# Remodeling an antibody interface on an EthD domain-containing protein

The target is an EthD domain-containing protein from Leotiomycetes.

Target sequence: MAPPGLLWVNSKITSPQVSKDSFNKWYNQVHIPDIFASQGIESACRYKSTNPSADHPYLALYHIKDLDFLISAEFQAIPRTSTDYFPGPTHLCFDYAHFTSRIYEHIDTYEPDPVVSAAQRILISLL

Starting antibody, heavy and light variable domains, each numbered sequentially: VH: EVQLVESGGGLMRPGGSLKLSCAASGFDFDEYVMSWVRQTPEKRLEWVAYILDTSILPYYADTEKGRFTISRDNAKNTLYLQLSSLKIEDTAMYYCVRSEFYQGDPYYWGQGTSVTVSS VL: DIKMTQSPSSMYASLGERVTFTCKASQDVGYGLSWFQQRPGKSPKTLIYRITRLEDGVPSRFSGSGSGQDYSLTISSLEYEDMGVYFCLQSSKNPYTFGGGTKLELK

Folding the sequences together gives this model.
């Protein structure tokens, strides 16, 4: 079993045929749900660089339970095409955007005591 | 420019061991998938193994992967293939190949290093 | 394992001819299809990736097409330097598998 980890993905649009709005709509409404359907990730977050000169301004972070997912048939089967968002003939996201990635192994998690409501704290203390 | 230079091949007896190396330059090595591909004397190409940009995610194509170990040293920009319990059928030209993980392309090939196993 | 079939094993063509190589997969390989050229005595060189994408520095006379299980590489006008063996590769499913190659020889 591989450890848990993070898949870090930067992306940029490489074709004027795909708008920023269309790319991000595909990413949010189609691609991330398709990745979740593979059942290999725990969570996903998307970010945009605050640097207007960033070469790959879009970032996606995927928390992965078991990094072996990244060499699995389930990962390989994730759809990369969309007829609604990418022009033909291929409809392939890789023909209209460039993605780079890095893989990180989980080392540790720091999570300060989560905010607990005052009512919850009072209830615990009466036990 | 991208350069991949394999080394460590040679003439070996069956049952021997050999460690191949691939020195990489001209790119950010730790961002890429690295692979070993071999070409038999019959000119058939076989994907032997690949390893993701982290050292902990190897994949081996054949069921005898226990004889071969792929590894990488990202600090040295070097890919390795440890060949153990060599058989005559392991005779081949061994190539180092670079590809991108998320997209899986394009592939860049090294020059190759020759491994000959004979009694 | 996905079997990749290239036939015939050899082809003969004249300079200036249009030449088409075929590659058949035992199952759908999606976009994970690449073509490689190996000149005599040299290592393989990438020509095409993702079915249709031309690698930098590869002449525009090369093109790729296909989908599903059937893929083609075309040389629009054969040049002397195009002699060699052409291989396809599927990389859509582990293990990655090559076709057996087609040798191109000058008439």
């Amino acid at each position: 079993m591989a450890p848990p980890g993070l898949l870090w993905v930067n992306s940029k649009i490489t074709s004027p045929q795909v708008s920023k709005d269309s790319f991000n709509k595909w990413y949010n409404q189609v691609h991330i749900p398709d990745i979740f359907a593979s059942q290999g990730i725990e969570s996903a977050c998307r970010y945009k660089s605050t640097n207007p000169s960033a070469d790959h301004p879009y970032l996606a972070l995927y928390h992965i339970k078991d990094l072996d997912f990244l060499i699995s048939a389930e990962f390989q089967a994730i759809p990369r095409t969309s007829t609604d968002y990418f022009p033909g003939p291929t409809h392939l996201c890789f023909d209209y955007a460039h993605f780079t990635s890095r893989i990180y192994e989980h080392i540790d998690t720091y999570e300060p005591d989560p905010v607990v409501s005052a009512a919850q704290r009072i209830l615990i203390s009466l036990l | 420019e991208v350069q991949l230079v394999e080394s460590g091949g040679g003439l070996m007896r069956p049952g021997g061991s050999l460690k191949l190396s691939c020195a990489a330059s001209g790119f950010d090595f730790d961002e890429y998938v690295m692979s070993w591909v071999r070409q038999t004397p019959e000119k058939r190409l076989e994907w032997v193994a690949y390893i993701l940009d982290t050292s902990i995610l190897p994949y081996y194509a054949d069921t005898e992967k226990g004889r071969f170990t792929i590894s990488r040293d990202n600090a040295k920009n070097t890919l390795y293939l440890q060949l153990s319990s060599l058989k005559i059928e392991d005779t081949a030209m061994y190539y180092c190949v670079r590809s991108e993980f998320y997209q899986g392309d394009p592939y860049y090939w090294g020059q190759g290093t020759s491994v000959t196993v004979s009694s | 394992d996905i079997k990749m079939t290239q036939s015939p094993s050899s082809m003969y063509a004249s300079l200036g001819e249009r030449v088409t190589f075929t590659c058949k997969a035992s199952q759908d390989v999606g976009y994970g299809l690449s073509w490689f050229q190996q000149r005599p005595g040299k290592s393989p060189k990438t020509l095409i990736y993702r079915i249709t994408r031309l690698e930098d520095g590869v002449p525009s006379r090369f093109s790729g097409s296909g989908s599903g299980q059937d893929y083609s590489l075309t040389i629009s006008s054969l040049e002397y330097e195009d002699m060699g063996v052409y291989f396809c590769l599927q990389s859509s499913k582990n293990p990655y598998t090559f076709g057996g190659g087609t040798k191109l020889e000058l008439k």

Every structure and every outcome described here was computed, not measured, and the predicted effects on binding may be mistaken.

## 1. Heavy L52->N and heavy Y59->W

This step made two mutations in CDR-H2, L52->N and Y59->W on the heavy chain. Together they were predicted to be severely damaging, and the parent sequence stayed as it was. Heavy L52 had packed against target I71, on a helix, and I103, on a strand; N52 kept only I103. Y59 had sat at the edge of I71, and W59 made no lasting contact. Nearby, heavy E31, Y50 and D53 lost packing against R102, I71 and I103 respectively. A likely contributor is the polar asparagine replacing a greasy leucine on a hydrophobic patch, though the pair was not separated.

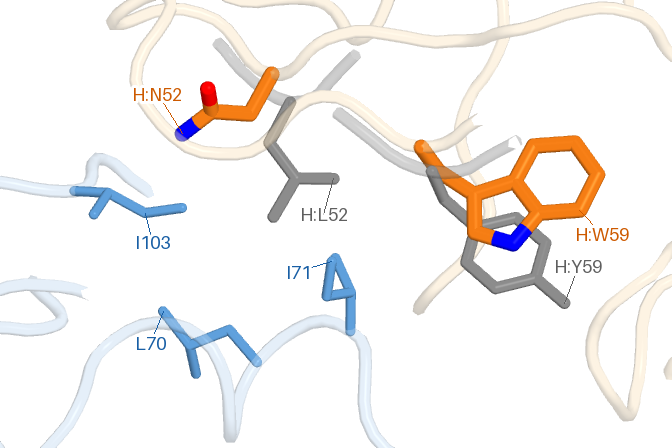
Heavy L52->N and Y59->W, with the old side chains in gray, the new ones in orange and target residues L70, I71 and I103 in blue. Dashes in these pictures mark polar contacts in a single prediction; a bond that most other predictions lack is treated as absent in the text.

## 2. Heavy Q103->L and light N94->Y

Here Q103->L in CDR-H3 was combined with N94->Y in CDR-L3. The double mutant came out far behind the parent sequence in the prediction and was not carried forward. Heavy Q103 had packed on target F94 and hydrogen-bonded to the backbone of F99; L103 kept the packing but lost the hydrogen bond. Light N94 had hydrogen-bonded to the backbone of I71 and to Q76, and Y94 replaced those bonds with packing on the same two residues. Light Y31 gained contacts with T90, which evidently did not compensate. The shared theme is lost polar pairing, a plausible cause, but neither mutation can be blamed alone.

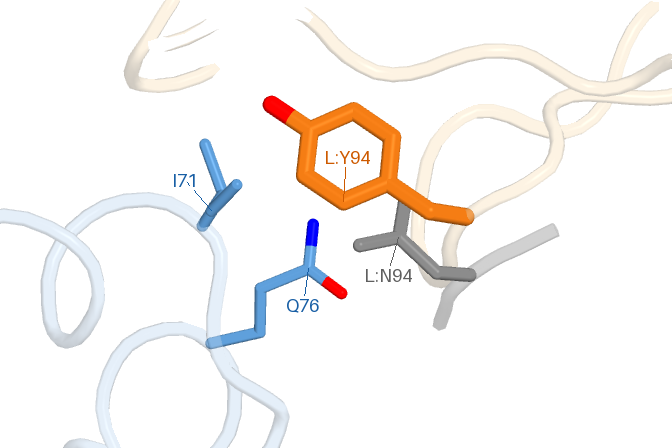
Light N94->Y beside target residues I71 and Q76.

## 3. Heavy F101->P and light Y31->R

The next step paired F101->P in CDR-H3 with Y31->R in CDR-L1. Predicted binding was greatly reduced, so the parent sequence was kept. Before the change, heavy F101 packed on target L70 and F75, while light Y31 packed on R80, L92 and F94. The modelled complex for the double mutant was too uncertain to say what the new side chains touched. Both mutations removed an aromatic ring from a largely hydrophobic contact, which may explain the loss, but their shares cannot be divided.

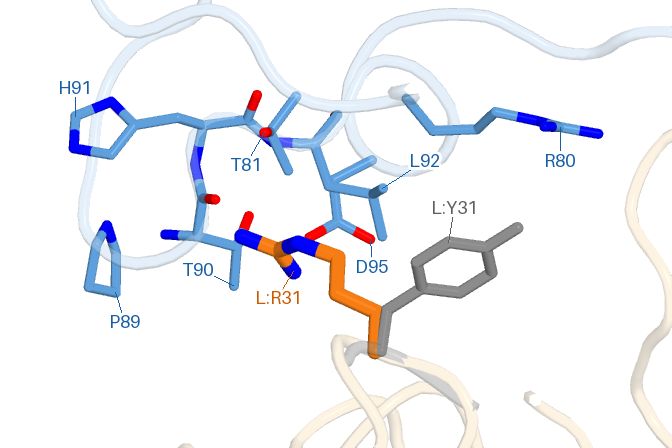
Light Y31->R, laid onto the earlier design's pose, near target residues R80, T81, P89, T90, H91, L92 and D95.

## 4. Heavy E31->D and heavy D53->R

E31->D in CDR-H1 and D53->R in CDR-H2 were tried together on the heavy chain. Predicted binding was essentially unchanged, and the parent sequence was retained. Heavy E31 had packed on target R102 and formed a salt bridge with it; the shorter D31 made no lasting contact. D53 had packed on I103, whereas R53 packed on S101 and R102 and hydrogen-bonded to the backbone of S101. That placed two positive charges near each other. The new contacts may have roughly offset the lost ones and the charge clash, but this pair cannot show the effect of either mutation alone.

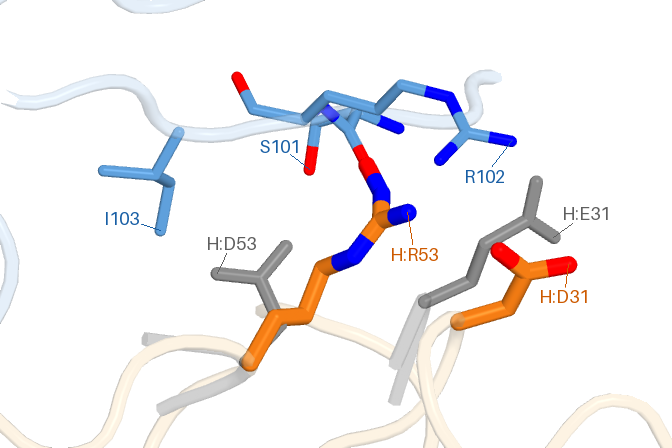
Heavy E31->D and D53->R around target residues S101, R102 and I103.

## 5. Light S92->N

A single mutation followed in CDR-L3, S92->N on the light chain. It was predicted to be tolerated, with no real gain or loss, and the parent sequence did not change. Both the serine and the asparagine sat only at the margin of target Q76. With so little contact before or after, a neutral result is unsurprising.

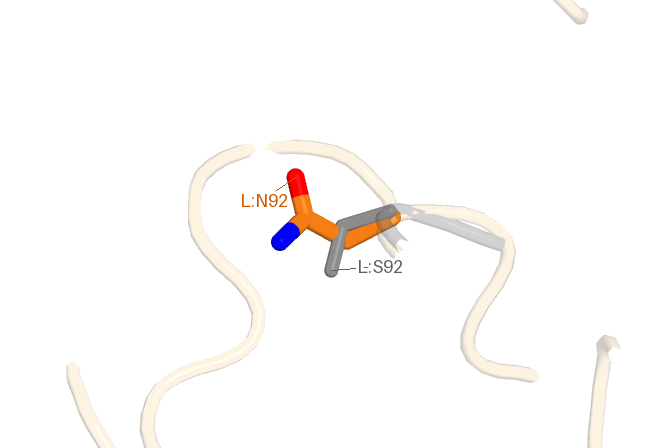
Light S92->N, with no target residue close enough to be drawn.

## 6. Heavy D53->E and heavy Y59->E

This step put glutamate at two CDR-H2 positions, D53->E and Y59->E. The result was a poorer predicted binder, and the parent sequence remained in place. Heavy E53 still packed on target I103 and gained a hydrogen bond to S101. E59 lost the marginal contact that Y59 had made with I71. Further away, heavy E100 lost its hydrogen bond to H98, and light N94 lost its bond to the backbone of I71. Those losses may have outweighed the gain at S101, but the step does not show which mutation caused them.

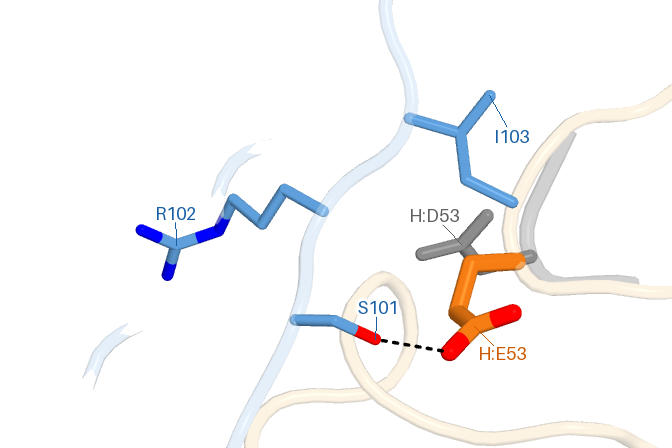
Heavy D53->E near target residues S101, R102 and I103.

## 7. Heavy Y102->G

Y102->G removed a large side chain from CDR-H3 of the heavy chain. Even so, predicted binding was about the same, and the parent sequence was left alone. Y102 had packed on target V9, F75, F94 and F99 and hydrogen-bonded to H31; G102 made no lasting contact. The contacts do not explain why losing all of this cost so little. They do warn against judging a residue's importance by how many neighbors it has.

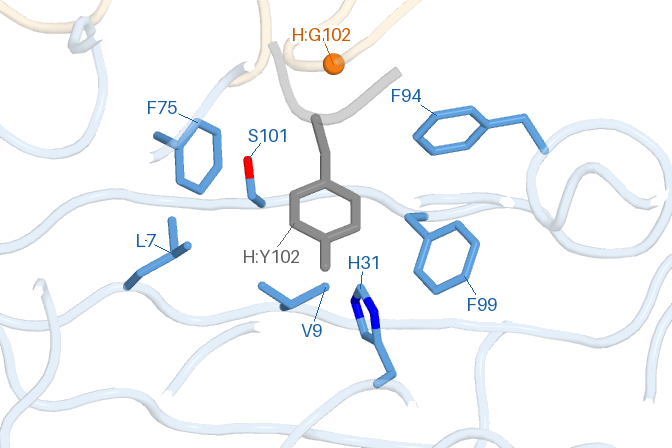
Heavy Y102->G among target residues L7, V9, H31, F75, F94, F99 and S101.

## 8. Light T52->I and light R53->Q

Two neighboring mutations were made in CDR-L2 of the light chain, T52->I and R53->Q. The pair was predicted to be advantageous, and it became the new parent sequence. T52 had made no steady contact, while I52 packed on target T90. R53 had only skirted D95, despite its opposite charge; Q53 packed on D95 and hydrogen-bonded to it. Light R50 also gained packing on L92. The improvement probably reflects this fuller use of CDR-L2, but the two mutations were never tested apart.

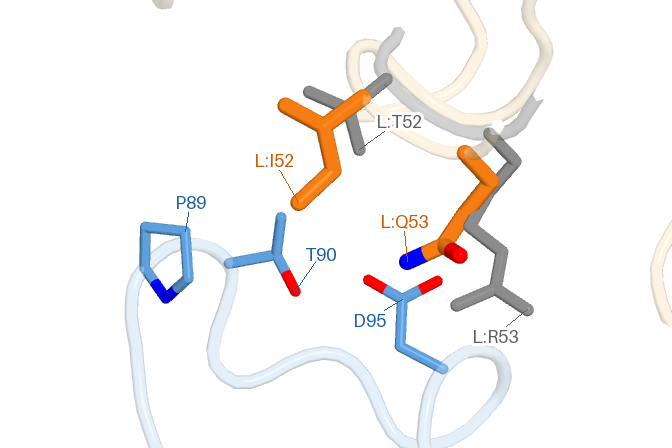
Light T52->I and R53->Q beside target residues P89, T90 and D95.

## 9. Heavy D53->F and heavy F101->L

Working from the new parent sequence, this step combined D53->F in CDR-H2 with F101->L in CDR-H3. Predicted binding was reduced, so neither was kept. In the parent, heavy D53 packed on target I103 and hydrogen-bonded to its backbone; F53 lost that bond but packed on S101, R102 and I103. F101 had packed on L7, L70 and F75, and L101 held only F75. The smaller, non-aromatic leucine may have filled this pocket less well, though this step alone could not separate the two mutations.

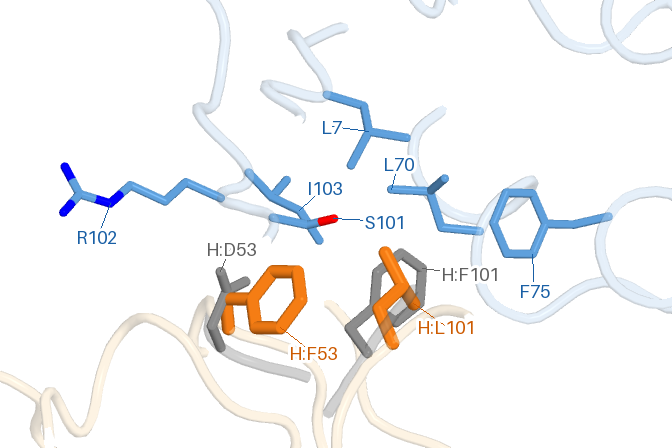
Heavy D53->F and F101->L with target residues L7, L70, F75, S101, R102 and I103.

## 10. Heavy F101->D and light N94->S

F101->D in CDR-H3 was joined by N94->S in CDR-L3. The combination was predicted to weaken binding heavily, and the parent sequence stood. Heavy D101 lost all of F101's packing on target L7, L70 and F75. Light S94 kept its hydrogen bonds to Q76 but lost the one to the backbone of I71. Light R50 and I52 also gave up packing on L92 and T90. A charged side chain suits a hydrophobic pocket poorly, a likely part of the cause, but the serine may have contributed.

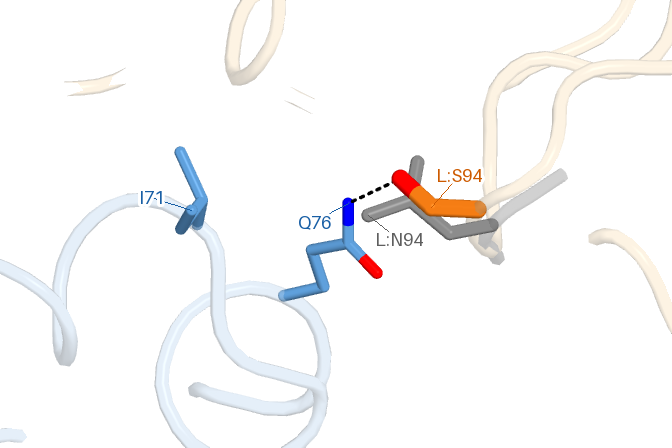
Light N94->S beside target residues I71 and Q76.

## 11. Heavy Y50->P

Y50->P was a single mutation in CDR-H2 of the heavy chain. It was predicted to be highly damaging and was dropped. Y50 had packed on target I71, and P50 made no steady contact. Its neighbors shifted too: heavy I56 moved from P3 to L67 and I71, D53 lost its packing on I103, and L57 lost its packing on L67. The loss of the large aromatic side chain, with the rearrangement around it, plausibly accounts for the result.

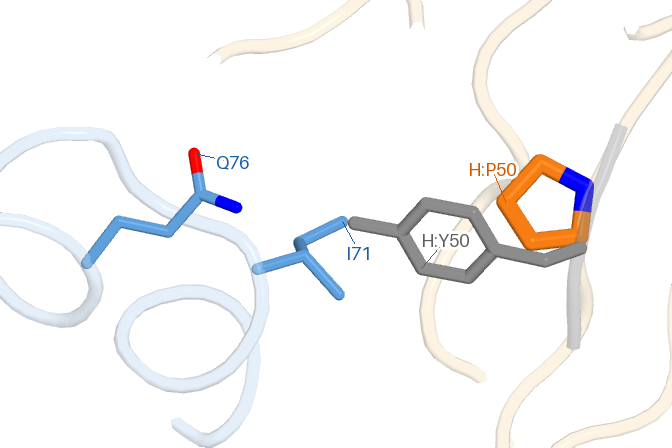
Heavy Y50->P near target residues I71 and Q76.

## 12. Heavy F101->L

F101->L was now tested by itself in CDR-H3. It again came out behind the parent sequence in the prediction, which therefore remained unchanged. F101 had packed on target L7, L70 and F75, whereas L101 only grazed S101. Leucine is hydrophobic too, so greasiness alone seems insufficient here; the size and aromatic ring of phenylalanine probably matter. This result also shows that F101->L was enough to cause a loss without the D53->F mutation of step 9.

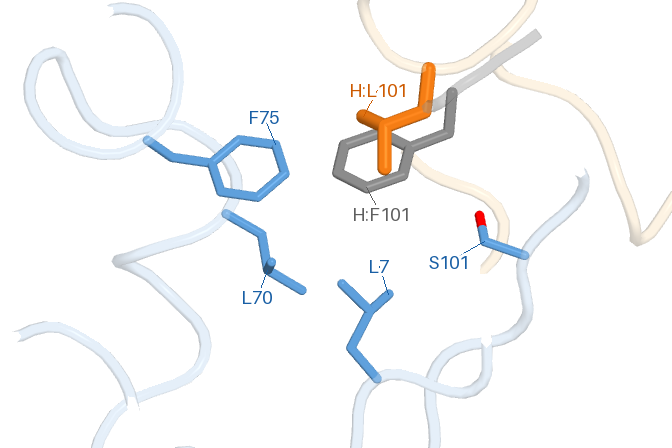
Heavy F101->L around target residues L7, L70, F75 and S101.

## 13. Heavy L52->M

L52->M exchanged one hydrophobic side chain for another in CDR-H2. Predicted binding did not move appreciably, and the parent sequence was kept. Heavy L52 had packed on target L70, I71 and I103; M52 retained I71 and I103 but lost L70. Methionine is similar to leucine in size and polarity, which may be why it was tolerated.

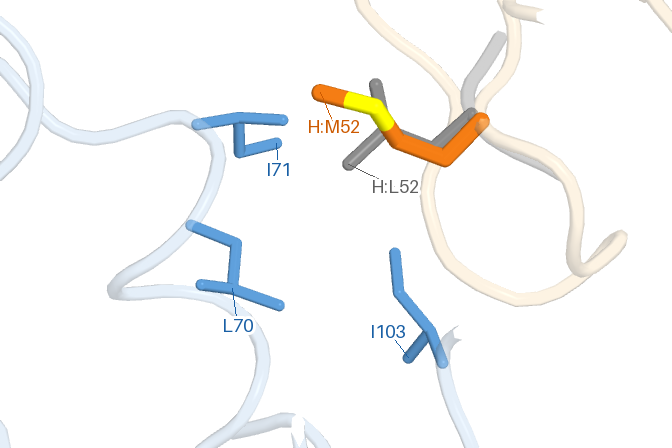
Heavy L52->M against target residues L70, I71 and I103.

## 14. Heavy D53->A

D53->A cut the CDR-H2 side chain back to a single methyl group. The mutation was predicted to be neutral, and the parent sequence was not replaced. D53's packing on target I103 and its hydrogen bond to the I103 backbone disappeared, leaving A53 only a marginal contact. Meanwhile, heavy Y102 exchanged packing on F94 for packing on L70 and a hydrogen bond to the L70 backbone. Aspartate's own contacts therefore seemed to add little, or the shift of Y102 made up for them.

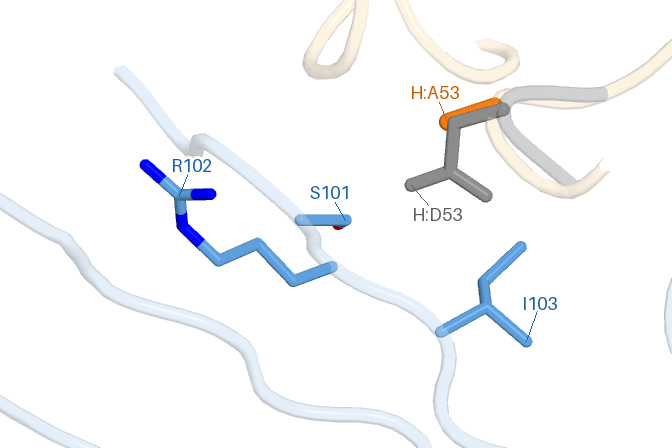
Heavy D53->A near target residues S101, R102 and I103.

## 15. Heavy E100->Y and light R50->F

This step joined E100->Y in CDR-H3 to R50->F in CDR-L2. The double mutant was a poorer predicted binder and was not carried forward. Heavy E100 had hydrogen-bonded to target H98; Y100 packed on T100 instead. Light R50 had packed on L92 and F94, bonded to the F94 backbone and formed a salt bridge with D95. F50 kept only the packing. Losing the charge pairing with D95 is a reasonable explanation, but the change at E100 may share the blame.

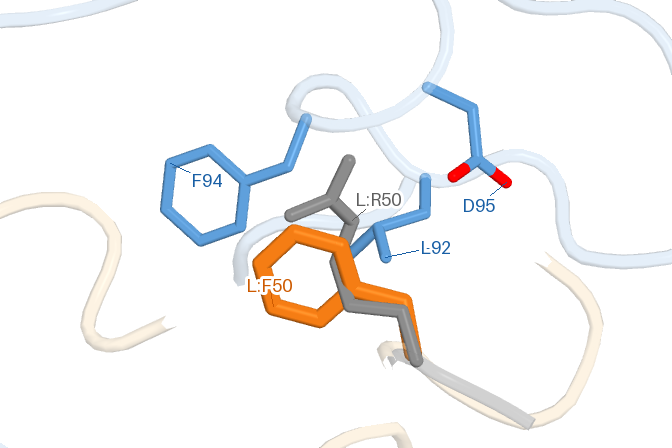
Light R50->F beside target residues L92, F94 and D95.

## 16. Heavy D53->Q

D53->Q placed a longer, uncharged polar side chain in CDR-H2 of the heavy chain. It was predicted to strengthen binding and replaced the parent sequence. Q53 still packed on target I103, and it exchanged the hydrogen bond to the I103 backbone for bonds to both the side chain and the backbone of S101. Heavy Y102 moved onto L70 and Q76, leaving F94, while light N94 lost one of its bonds to Q76. Since Y102 made a similar move in the neutral D53->A variant, the S101 bonds are the likelier source of the gain.

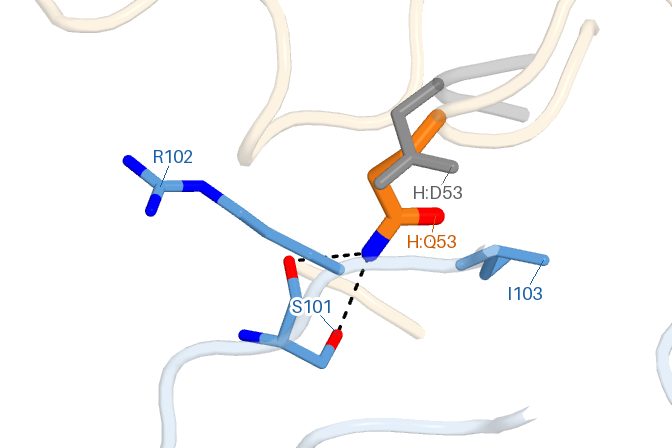
Heavy D53->Q with target residues S101, R102 and I103.

## The final design

The best predicted design carried light T52->I, light R53->Q and heavy D53->Q, and it came out ahead of the starting antibody in the prediction.

Final sequence: VH: EVQLVESGGGLMRPGGSLKLSCAASGFDFDEYVMSWVRQTPEKRLEWVAYILQTSILPYYADTEKGRFTISRDNAKNTLYLQLSSLKIEDTAMYYCVRSEFYQGDPYYWGQGTSVTVSS VL: DIKMTQSPSSMYASLGERVTFTCKASQDVGYGLSWFQQRPGKSPKTLIYRIIQLEDGVPSRFSGSGSGQDYSLTISSLEYEDMGVYFCLQSSKNPYTFGGGTKLELK

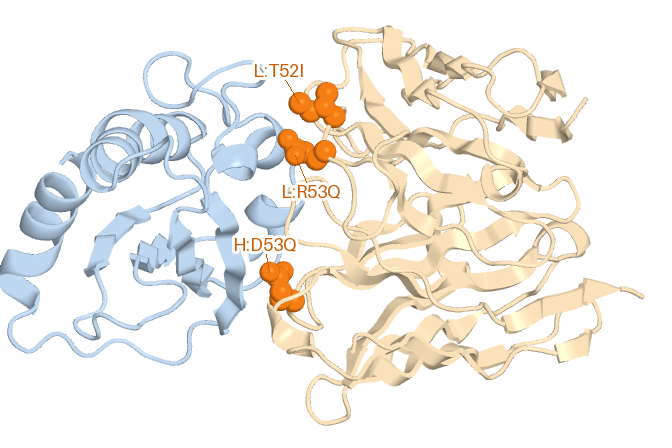
The whole final complex, with the target in pale blue, the binder in pale orange and the side chains that differ from the start as orange spheres.

## What this target wants from a binder

The predictions favor a hydrophobic core with polar contacts around it. Heavy F101 should stay a large aromatic facing target L7, L70 and F75: leucine alone was worse, and the pairs containing proline or aspartate there did much worse. Heavy Y50, near I71 and Q76, should not become proline. Heavy position 52 wants a medium-sized hydrophobe; methionine matched leucine, while asparagine appeared only in a strongly damaging pair.

At heavy position 53, glutamine reaching S101 was favored and alanine was neutral. Glutamate also reached S101, but only in a losing pair, so its own effect is unknown.

On the light chain, the predictions favor isoleucine at 52 near T90 and glutamine at 53 near D95, as a pair. Keeping R50 opposite D95 and N94 by I71 and Q76 is prudent, although their replacements were tested only in combinations. The same caution applies to light Y31 and heavy Q103.

Heavy Y102 looks more replaceable than its many contacts suggest. Heavy D30 also pairs with R102, but it was never mutated, so its importance remains an inference from the modelled structure.